# Nanobody variants against the ribonuclease VapC

This site on the ribonuclease VapC from Synechococcales poses a problem of mixed chemistry. Hydrophobic helix side chains lie beside a glutamate and a stretch of exposed backbone, so a binder has to cover a greasy surface while finding partners for the polar groups it shields from water. All structures and outcomes here are computed rather than measured, with each effect reflecting how a predicted interface is rated.

Target sequence: MRTLDTNVVVRLLIGDDPQQTPIAEQAFLDAIASGGIYLPDVVLAEVAWVLRGYNLERATRYQLLERLVRTRGVVVDDIDAVIDALEQFRQGGDLADQLILARATNIGALPVLSFDRRFAASQGVELLRSS

Starting nanobody: EVQLVESGGGVVQPGGSLRLSCAASGFTVSDYYMYWYRQAAGIERELIASINPDGIIGYVDSVKGRFTISRDNSENTMYLQMNSLRAEDTGLYYCARRPFLGNIDLDNYIYWGQGTLVTVSS

Here is the predicted structure of the unmutated complex.
């Protein structure tokens, strides 16, 4: 099993670099043949961030990420938590925030404290206020 | 059955133009990552242009500004408009298809056409 970092994943998802895309594709195929690909939460969050730099609708960015994590041979830290985080992302949320919440929930480190009102609407997140 | 058929190759003088076509059957062109490769004699195939399902286009530096990839979904066909052709553009040109992620089939991951020959000579 091998890990792909963010820039390799972005080349696979976008395919806009004719020099790097074939290299990334071969690395992907080789890793699948060698027992799979591990994508940690930090790679998923960073990929979501990098995709914002492209002229893509949120629905398209969701579709790319969802298909990536459901690809046969791709392993993530917690598939149920990742799928839930992606659903929140599809609805307008931030993927990294939802992955933070999932990790904090798993280790019993709740509530998550945040200044972000949208994130604080999530169960298990507490809004910090000045008053 | 998946098929890719290239056409439009030929002999052209330096500075000339050609338009290559890649007619697809057995799948919808806009659902896949579509590629143009070229292969000069004694060299490995080189990816030169790409278009993804969302219309994001990439070019290698040596063709950027001279070549234009496009697709026509009504004809299920991909094109490569090649302008300002140079002797180093001589080679066999292939179109290729890669699946969109989530539909990986390792035995059928990439499909190739038969190629069309482009010769740039004076």
């Amino acid at each position: 099993m091998r890990t792909l970092d963010t820039n390799v994943v972005v080349r696979l998802l976008i395919g806009d670099d004719p020099q790097q895309t074939p290299i990334a594709e071969q690395a992907f195929l080789d890793a699948i043949a060698s027992g799979g690909i591990y994508l940690p939460d930090v790679v998923l969050a960073e990929v979501a961030w990098v995709l914002r730099g492209y002229n893509l609708e949120r629905a398209t960015r969701y579709q790319l990420l969802e298909r990536l994590v459901r690809t046969r041979g791709v392993v993530v830290d917690d598939i149920d938590a990742v799928i839930d985080a992606l659903e929140q992302f599809r609805q307008g949320g931030d993927l990294a925030d939802q992955l933070i919440l999932a990790r904090a929930t798993n280790i019993g480190a709740l509530p998550v404290l945040s200044f972000d009102r949208r994130f604080a609407a999530s169960q298990g997140v507490e809004l910090l206020r000045s008053s | 059955e998946v098929q890719l058929v290239e056409s439009g190759g030929g002999v052209v003088q330096p500075g000339g133009s050609l338009r290559l076509s890649c007619a697809a059957s057995g799948f919808t062109v806009s659902d896949y990552y579509m590629y143009w490769y070229r292969q000069a004699a004694g060299i490995e195939r080189e990816l030169i242009a790409s278009i993804n399902p969302d219309g994001i286009i990439g070019y290698v530096d040596s063709v950027k500004g001279r070549f234009t990839i496009s697709r026509d979904n009504s004809e299920n066909t991909m094109y490569l408009q090649m302008n300002s052709l140079r002797a180093e553009d001589t080679g066999l040109y292939y179109c290729a298809r890669r699946p969109f992620l989530g539909n990986i089939d390792l035995d059928n991951y990439i499909y190739w056409g038969q190629g069309t020959l482009v010769t740039v000579s004076s």

Numbering is sequential along each chain and follows no antibody scheme. At the start, the nanobody's CDR1 and CDR2 hydrogen-bond to the target backbone from L13 to G15, its Y35 and R98 meet target E25, and CDR3 covers target F28, L29 and I32. Each trial alters the parent, meaning the best design so far.

## The hydrophobic helix face and the binder's loops

Trial 1 makes the swap Y109->F in CDR3, where the tyrosine rests on target L29. The modelled interaction gets much stronger, and the variant becomes the parent. F109 lies against target E25 and F28 as well as L29. Removing the hydroxyl, which is costly to bury without a partner, probably lets the ring settle closer to the helix.

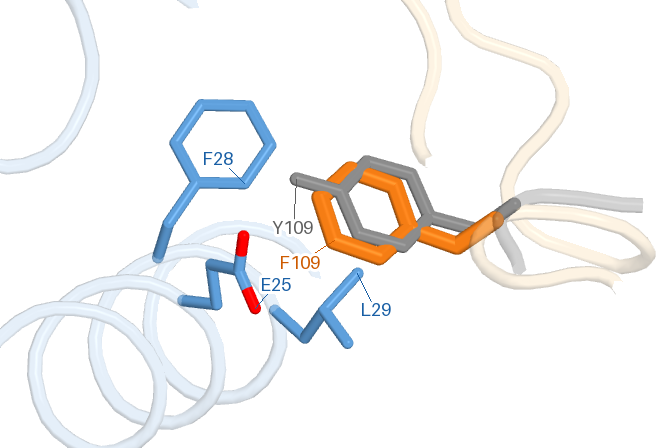
Y109->F beside target E25, F28 and L29, with the old side chain in gray, the new one in orange and target residues in blue. These views use one predicted model apiece and draw its polar contacts as dashes; the text follows the consensus of the predictions, so the two can differ.

Trial 2 combines Y33->H in CDR1, D54->G in CDR2 and F100->P in CDR3. In the parent, Y33 touches target L13 and hydrogen-bonds to its backbone, D54 meets target L56, and F100 covers target Q63, L64 and R67. The variant ranks higher, and all three swaps carry forward. H33 now sits against target I14, G54 has no lasting contact, and P100 only grazes target R67. These sparser contacts do not explain the gain. Proline may stiffen CDR3 helpfully, but no swap can be credited alone.

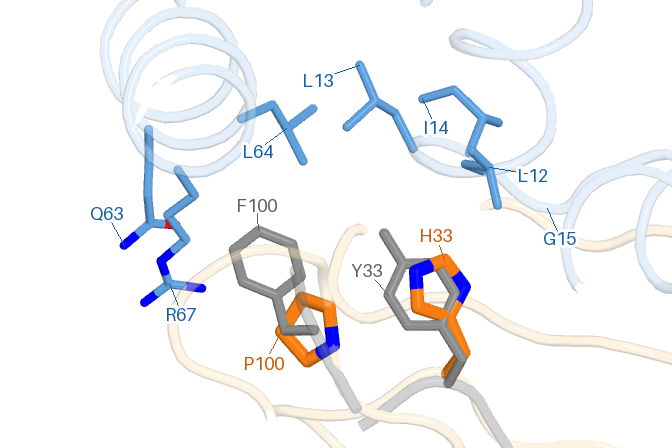
Y33->H and F100->P, with target L12 through G15, Q63, L64 and R67.

## The P18 loop and the edges of the site

Trial 3 tries Y59->R in CDR2, at a tyrosine that just brushes target P18. Computed binding is about the same, and the parent stays. Arginine brushes P18 too, while binder V60 gains contact with that proline. Position 59 seems exposed enough to take a charge at little cost.

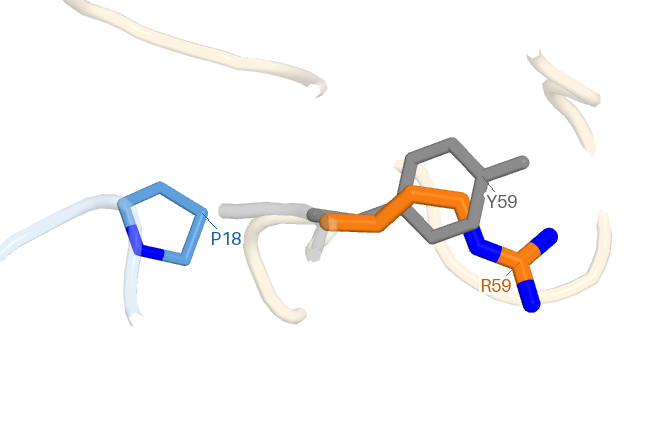
Y59->R next to target P18.

In trial 4, I110->L changes a CDR3 residue in marginal contact with target E25. The swap is predicted to weaken binding and is dropped. L110 has no stable target contact. Elsewhere, binder F109 loses target F28, binder L101 moves from target L13 to L68, and binder H33 trades its contact with target I14 for a hydrogen bond to the L13 backbone. The beta-branched isoleucine may support the loop shape that positions other residues.

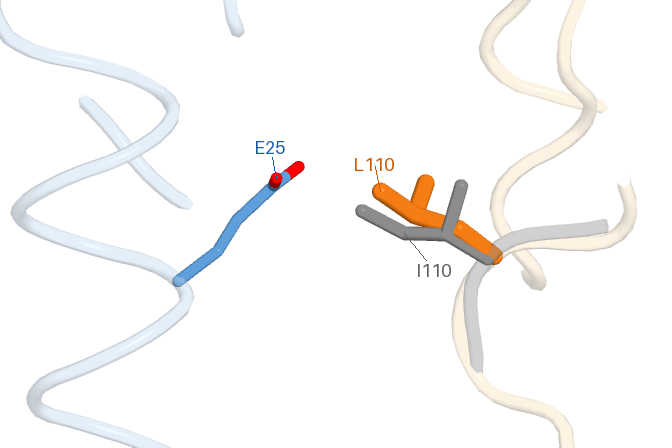
I110->L near target E25.

Trial 5 returns to the tyrosine at the edge of target P18 with Y59->V. The ranking hardly moves, so the parent is kept. Valine also skims P18, and binder V60 again picks up that proline. The aromatic ring appears to contribute little.

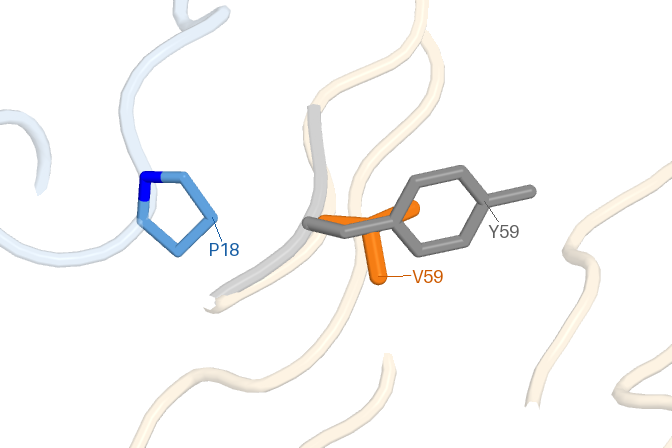
Y59->V beside target P18.

Trial 6 makes I104->V, shortening a CDR3 side chain that leans on target F28. Predicted binding is essentially unchanged, and the swap is not adopted. Valine no longer reaches the target consistently, which suggests that this particular contact with F28 is dispensable.

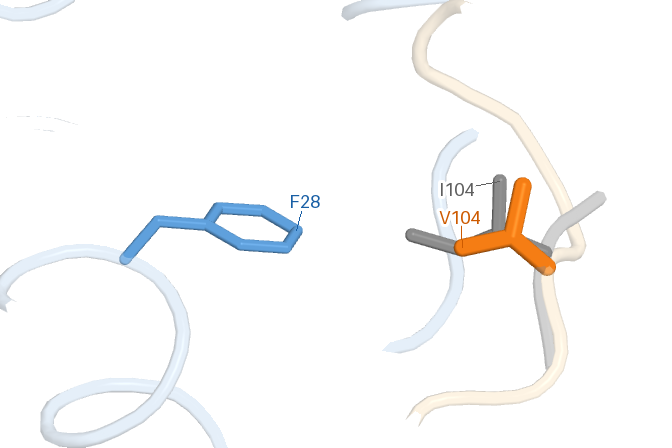
I104->V with target F28.

Trial 7 introduces G58->Y in CDR2, where the glycine lightly touches target D16 and P18. Computed binding goes down sharply, and the parent stands. The tyrosine presses against target D16, D17 and P18, and binder V60 reaches P18, but binder H33 loses target I14 and binder L101 loses target L13. The ring probably acts as a wedge, adding local contact while disturbing the fit farther away.

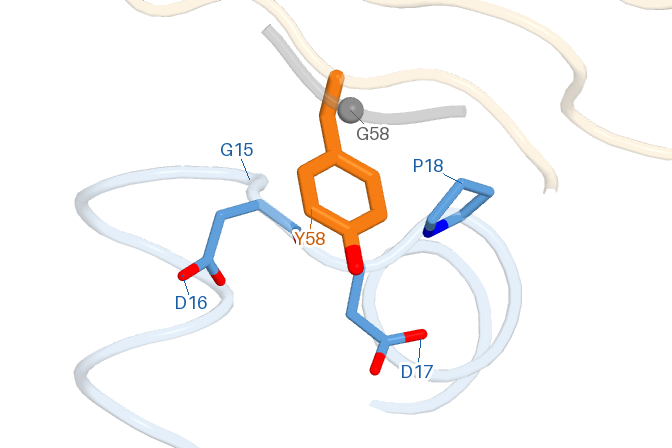
G58->Y against the target loop from G15 to P18.

## The exposed backbone and its neighbours

Trial 8 pairs H33->F with I104->V, replacing residues that touch target I14 and F28, respectively. The pair ranks level with the parent and is not carried forward. F33 spreads across target L13, I14 and G15, while V104 again falls short of the target and binder L101 loses L13. Since I104->V alone is neutral, phenylalanine seems an even trade at position 33, with its wider contact perhaps offset by the loss at L101.

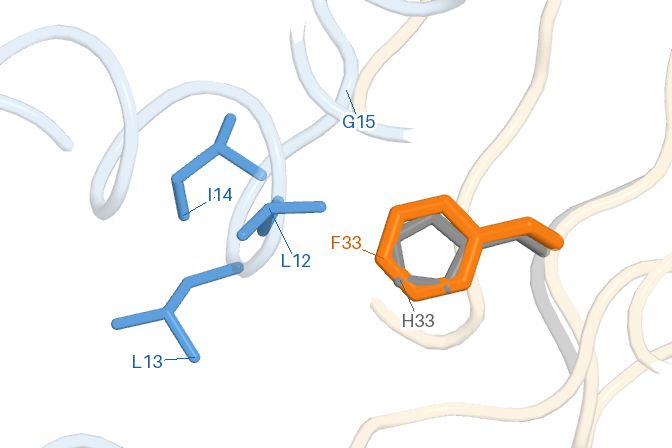
H33->F alongside target L12, L13, I14 and G15.

Trial 9 applies Y35->Q in CDR1 and S50->L in CDR2. Y35 lies against target E25 and hydrogen-bonds to it, while S50 bonds to the backbone of target G15. The modelled interaction gets far weaker, and both swaps are discarded. The binder cannot be placed reliably, so its new contacts are unknown. Leucine lacks serine's hydroxyl and needs more room, and glutamine lacks tyrosine's ring and reach. Either change could be responsible.

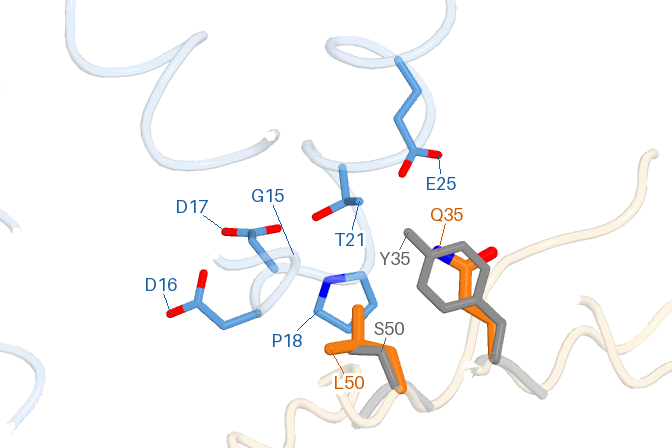
S50->L and Y35->Q, with target G15 through P18, T21 and E25.

## The helix from E25 to I32

Trial 10 joins G58->W, at the glycine skirting target D16 and P18, with L106->R, at a CDR3 leucine resting on target I32. The variant ranks far lower and is set aside. The prediction yields no trustworthy arrangement of the complex. Crowding at position 58 would agree with the tyrosine result, although a charge placed against hydrophobic I32 could also hurt.

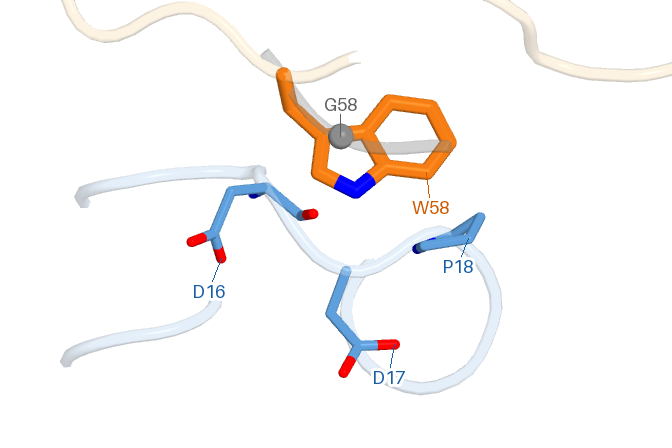
G58->W beside target D16, D17 and P18.

Trial 11 combines G54->D, restoring the starting residue where glycine makes no steady contact, with L106->F at the leucine on target I32. This design is predicted to bind more tightly and becomes the parent. D54 meets target L56 again, and F106 spans target F28 and I32. A broader nonpolar side chain plausibly suits that helix face, but the gain may come from either swap or both.

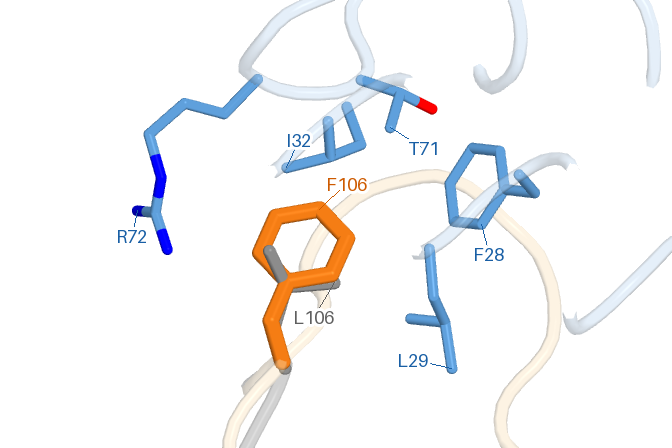
L106->F among target F28, L29, I32, T71 and R72.

Trial 12 tests Y35->R alone, replacing the tyrosine that touches and hydrogen-bonds to target E25. Computed binding holds roughly steady, and the parent keeps its tyrosine. R35 forms a salt bridge with E25, while the binder's framework residue L47 loses target T21. One polar partner apparently substitutes for another, perhaps because the cost of stripping water from arginine cancels the added attraction.

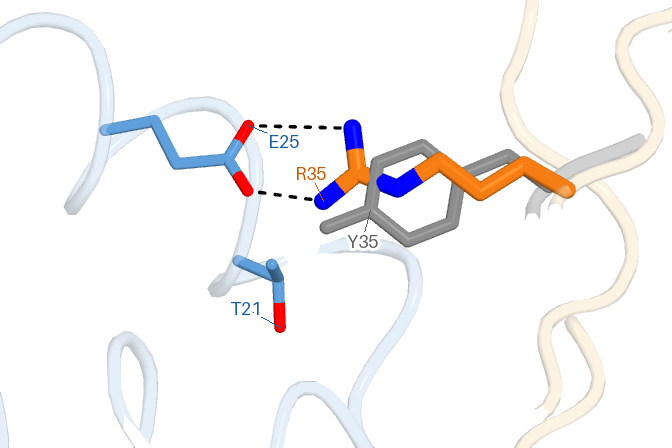
Y35->R near target T21 and E25.

Trial 13 couples Y35->R with R98->T. Both old residues engage target E25: Y35 through its hydrogen bond, and R98, from CDR3, through packing and a salt bridge. R98 also hydrogen-bonds to the backbone of target L12. The pair is predicted to weaken binding greatly and is rejected. R35 bridges to E25, but T98 scarcely reaches it and makes no bond to L12. Binder H33, L47 and F109 lose target I14, T21 and F28, respectively, though binder F106 gains L29. Because Y35->R alone is neutral, losing R98 is the likely cause, and a salt bridge from another position does not appear to replace it.

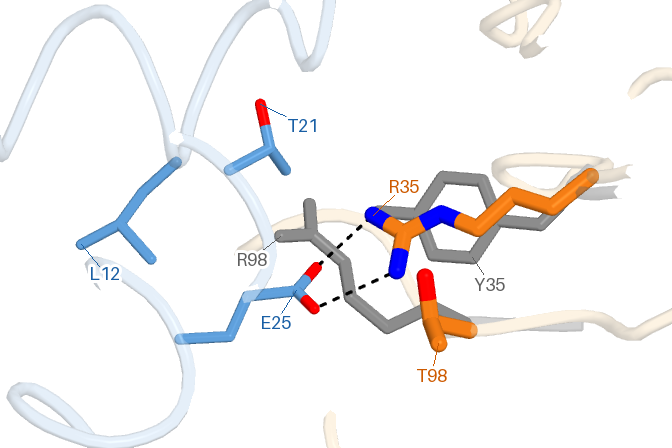
Y35->R and R98->T, with target L12, T21 and E25.

## Across the CDR2 and CDR3 contacts

Trial 14 brings together N52->D, Y59->F and F109->L. N52, in CDR2, hydrogen-bonds to the backbone of target I14, Y59 grazes target P18, and F109 covers target E25, F28 and L29. Computed binding drops steeply, leaving the parent in place. There is no dependable pose to inspect. Aspartate cannot donate a hydrogen bond as asparagine does, and leucine offers less surface than phenylalanine. Both are likelier causes than the mild change at position 59.

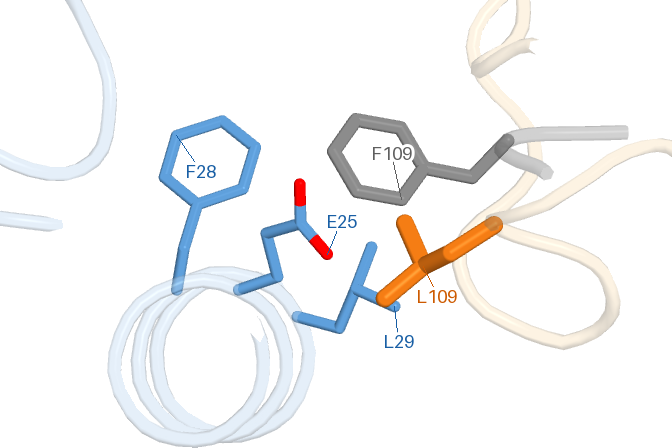
F109->L with target E25, F28 and L29, shown with the variant laid onto the parent's pose.

Trial 15 alters CDR3 with R98->L, G102->W and I104->Q. R98 links target E25 and the L12 backbone, the backbone of G102 hydrogen-bonds to target T71, and I104 touches target F28. The variant is predicted to bind far more weakly and is not kept. Its position on the target is uncertain. The result fits the earlier loss of R98, but a bulky ring in place of glycine or a polar amide beside F28 could contribute.

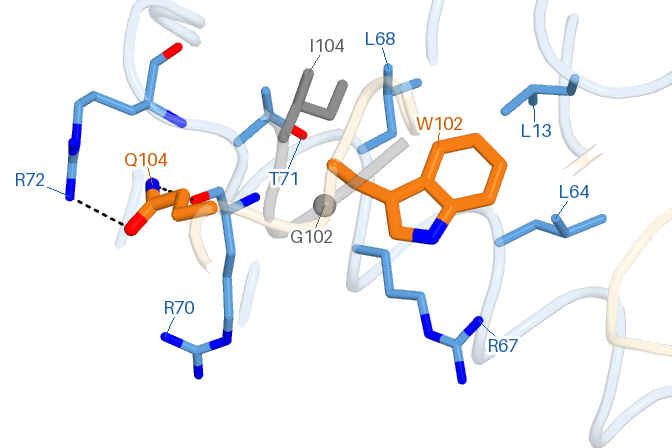
I104->Q and G102->W near target L13, L64, R67, L68 and R70 through R72.

Trial 16 makes N52->F, L101->T and F106->W. In the parent, N52 bonds to the backbone of target I14, L101 contacts target L13 and F28, and F106 lies over target F28 and I32. This combination ranks much lower, so the parent continues. No convincing binding geometry emerges. A lost hydrogen bond, reduced hydrophobic cover and oversized rings are all possible reasons that this trial cannot separate.

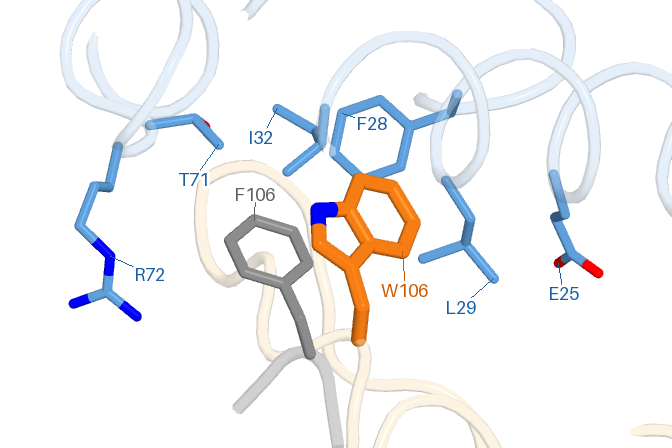
F106->W with target E25, F28, L29, I32, T71 and R72, shown with the variant superimposed on the parent's pose.

Trial 17 makes Y59->L at the tyrosine that skims target P18. The modelled interaction is about as strong as before, and the parent is retained. Leucine keeps the same glancing contact. Like arginine and valine, it suggests that this position is too peripheral for its chemistry to matter much.

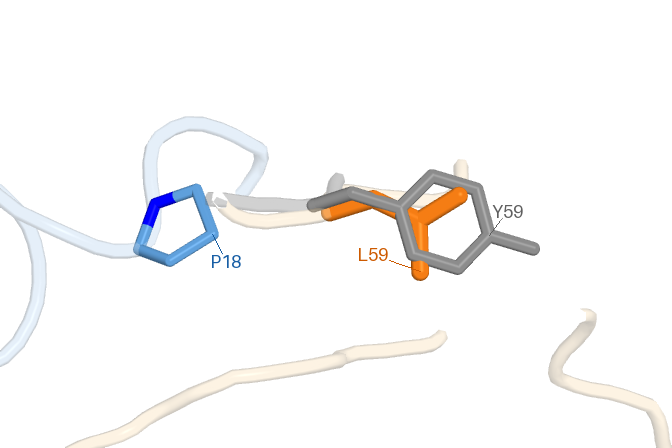
Y59->L next to target P18.

Trial 18 combines H33->L, Y35->R and L101->W. H33 touches target I14, Y35 hydrogen-bonds to target E25, and L101 sits against target L13 and F28. Computed binding goes down a long way, and the swaps are dropped. L33 shifts to target G15, R35 forms a salt bridge with E25, and W101 contacts target L12, L13, F28 and L68. Meanwhile, binder G102 loses its hydrogen bond to target T71, and binder L47 and F109 lose target T21 and F28, respectively. Tryptophan may push CDR3 out of position. Y35->R is neutral alone, but a cost from H33->L or from the combination remains possible.

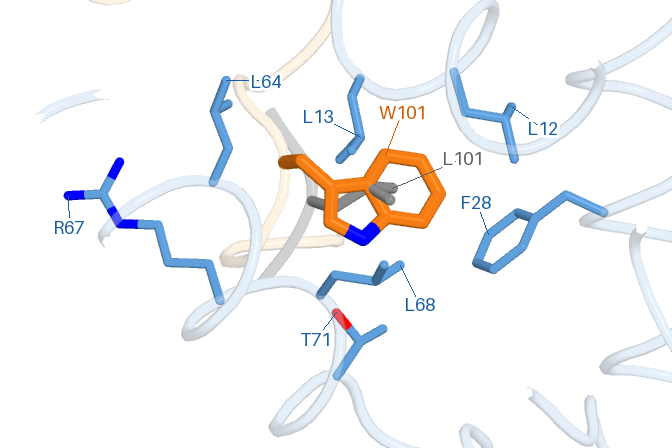
L101->W among target L12, L13, F28, L64, R67, L68 and T71.

## The whole interface

The best design overall comes from trial 11. It differs from the start by Y33->H, F100->P, L106->F and Y109->F, ranks far higher, and has a confidently predicted interface.

Final nanobody: EVQLVESGGGVVQPGGSLRLSCAASGFTVSDYHMYWYRQAAGIERELIASINPDGIIGYVDSVKGRFTISRDNSENTMYLQMNSLRAEDTGLYYCARRPPLGNIDFDNFIYWGQGTLVTVSS

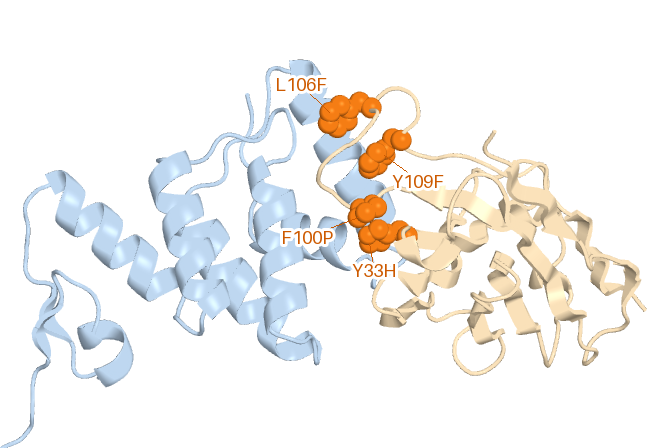
The final complex, with the target in pale blue, the binder in pale orange and side chains that differ from the start as orange spheres.

The predictions favor nonpolar rings over target F28, L29 and I32. Phenylalanine in place of tyrosine at binder position 109 is the clearest single gain. F106 has support only together with D54, and H33 and P100 likewise arrive within a group of swaps.

For the polar part of the site, they favor arginine at binder position 98, reaching both target E25 and the L12 backbone, with tyrosine or arginine at 35 as a further partner for E25. Binder S50, N52 and G102 supply hydrogen bonds, and L101 gives a moderately sized hydrophobic contact. These are sensible to keep, although their replacements appear only in combinations, all of which rank far lower.

Binder position 59 accepts varied side chains, 104 accepts valine, and 33 appears to accept phenylalanine, all without predicted gain. The changes to avoid are large rings in place of G58, removal of R98, and leucine in place of I110. Added bulk is disfavored wherever its new contacts come at the expense of the hydrogen bonds and packing across the rest of the site.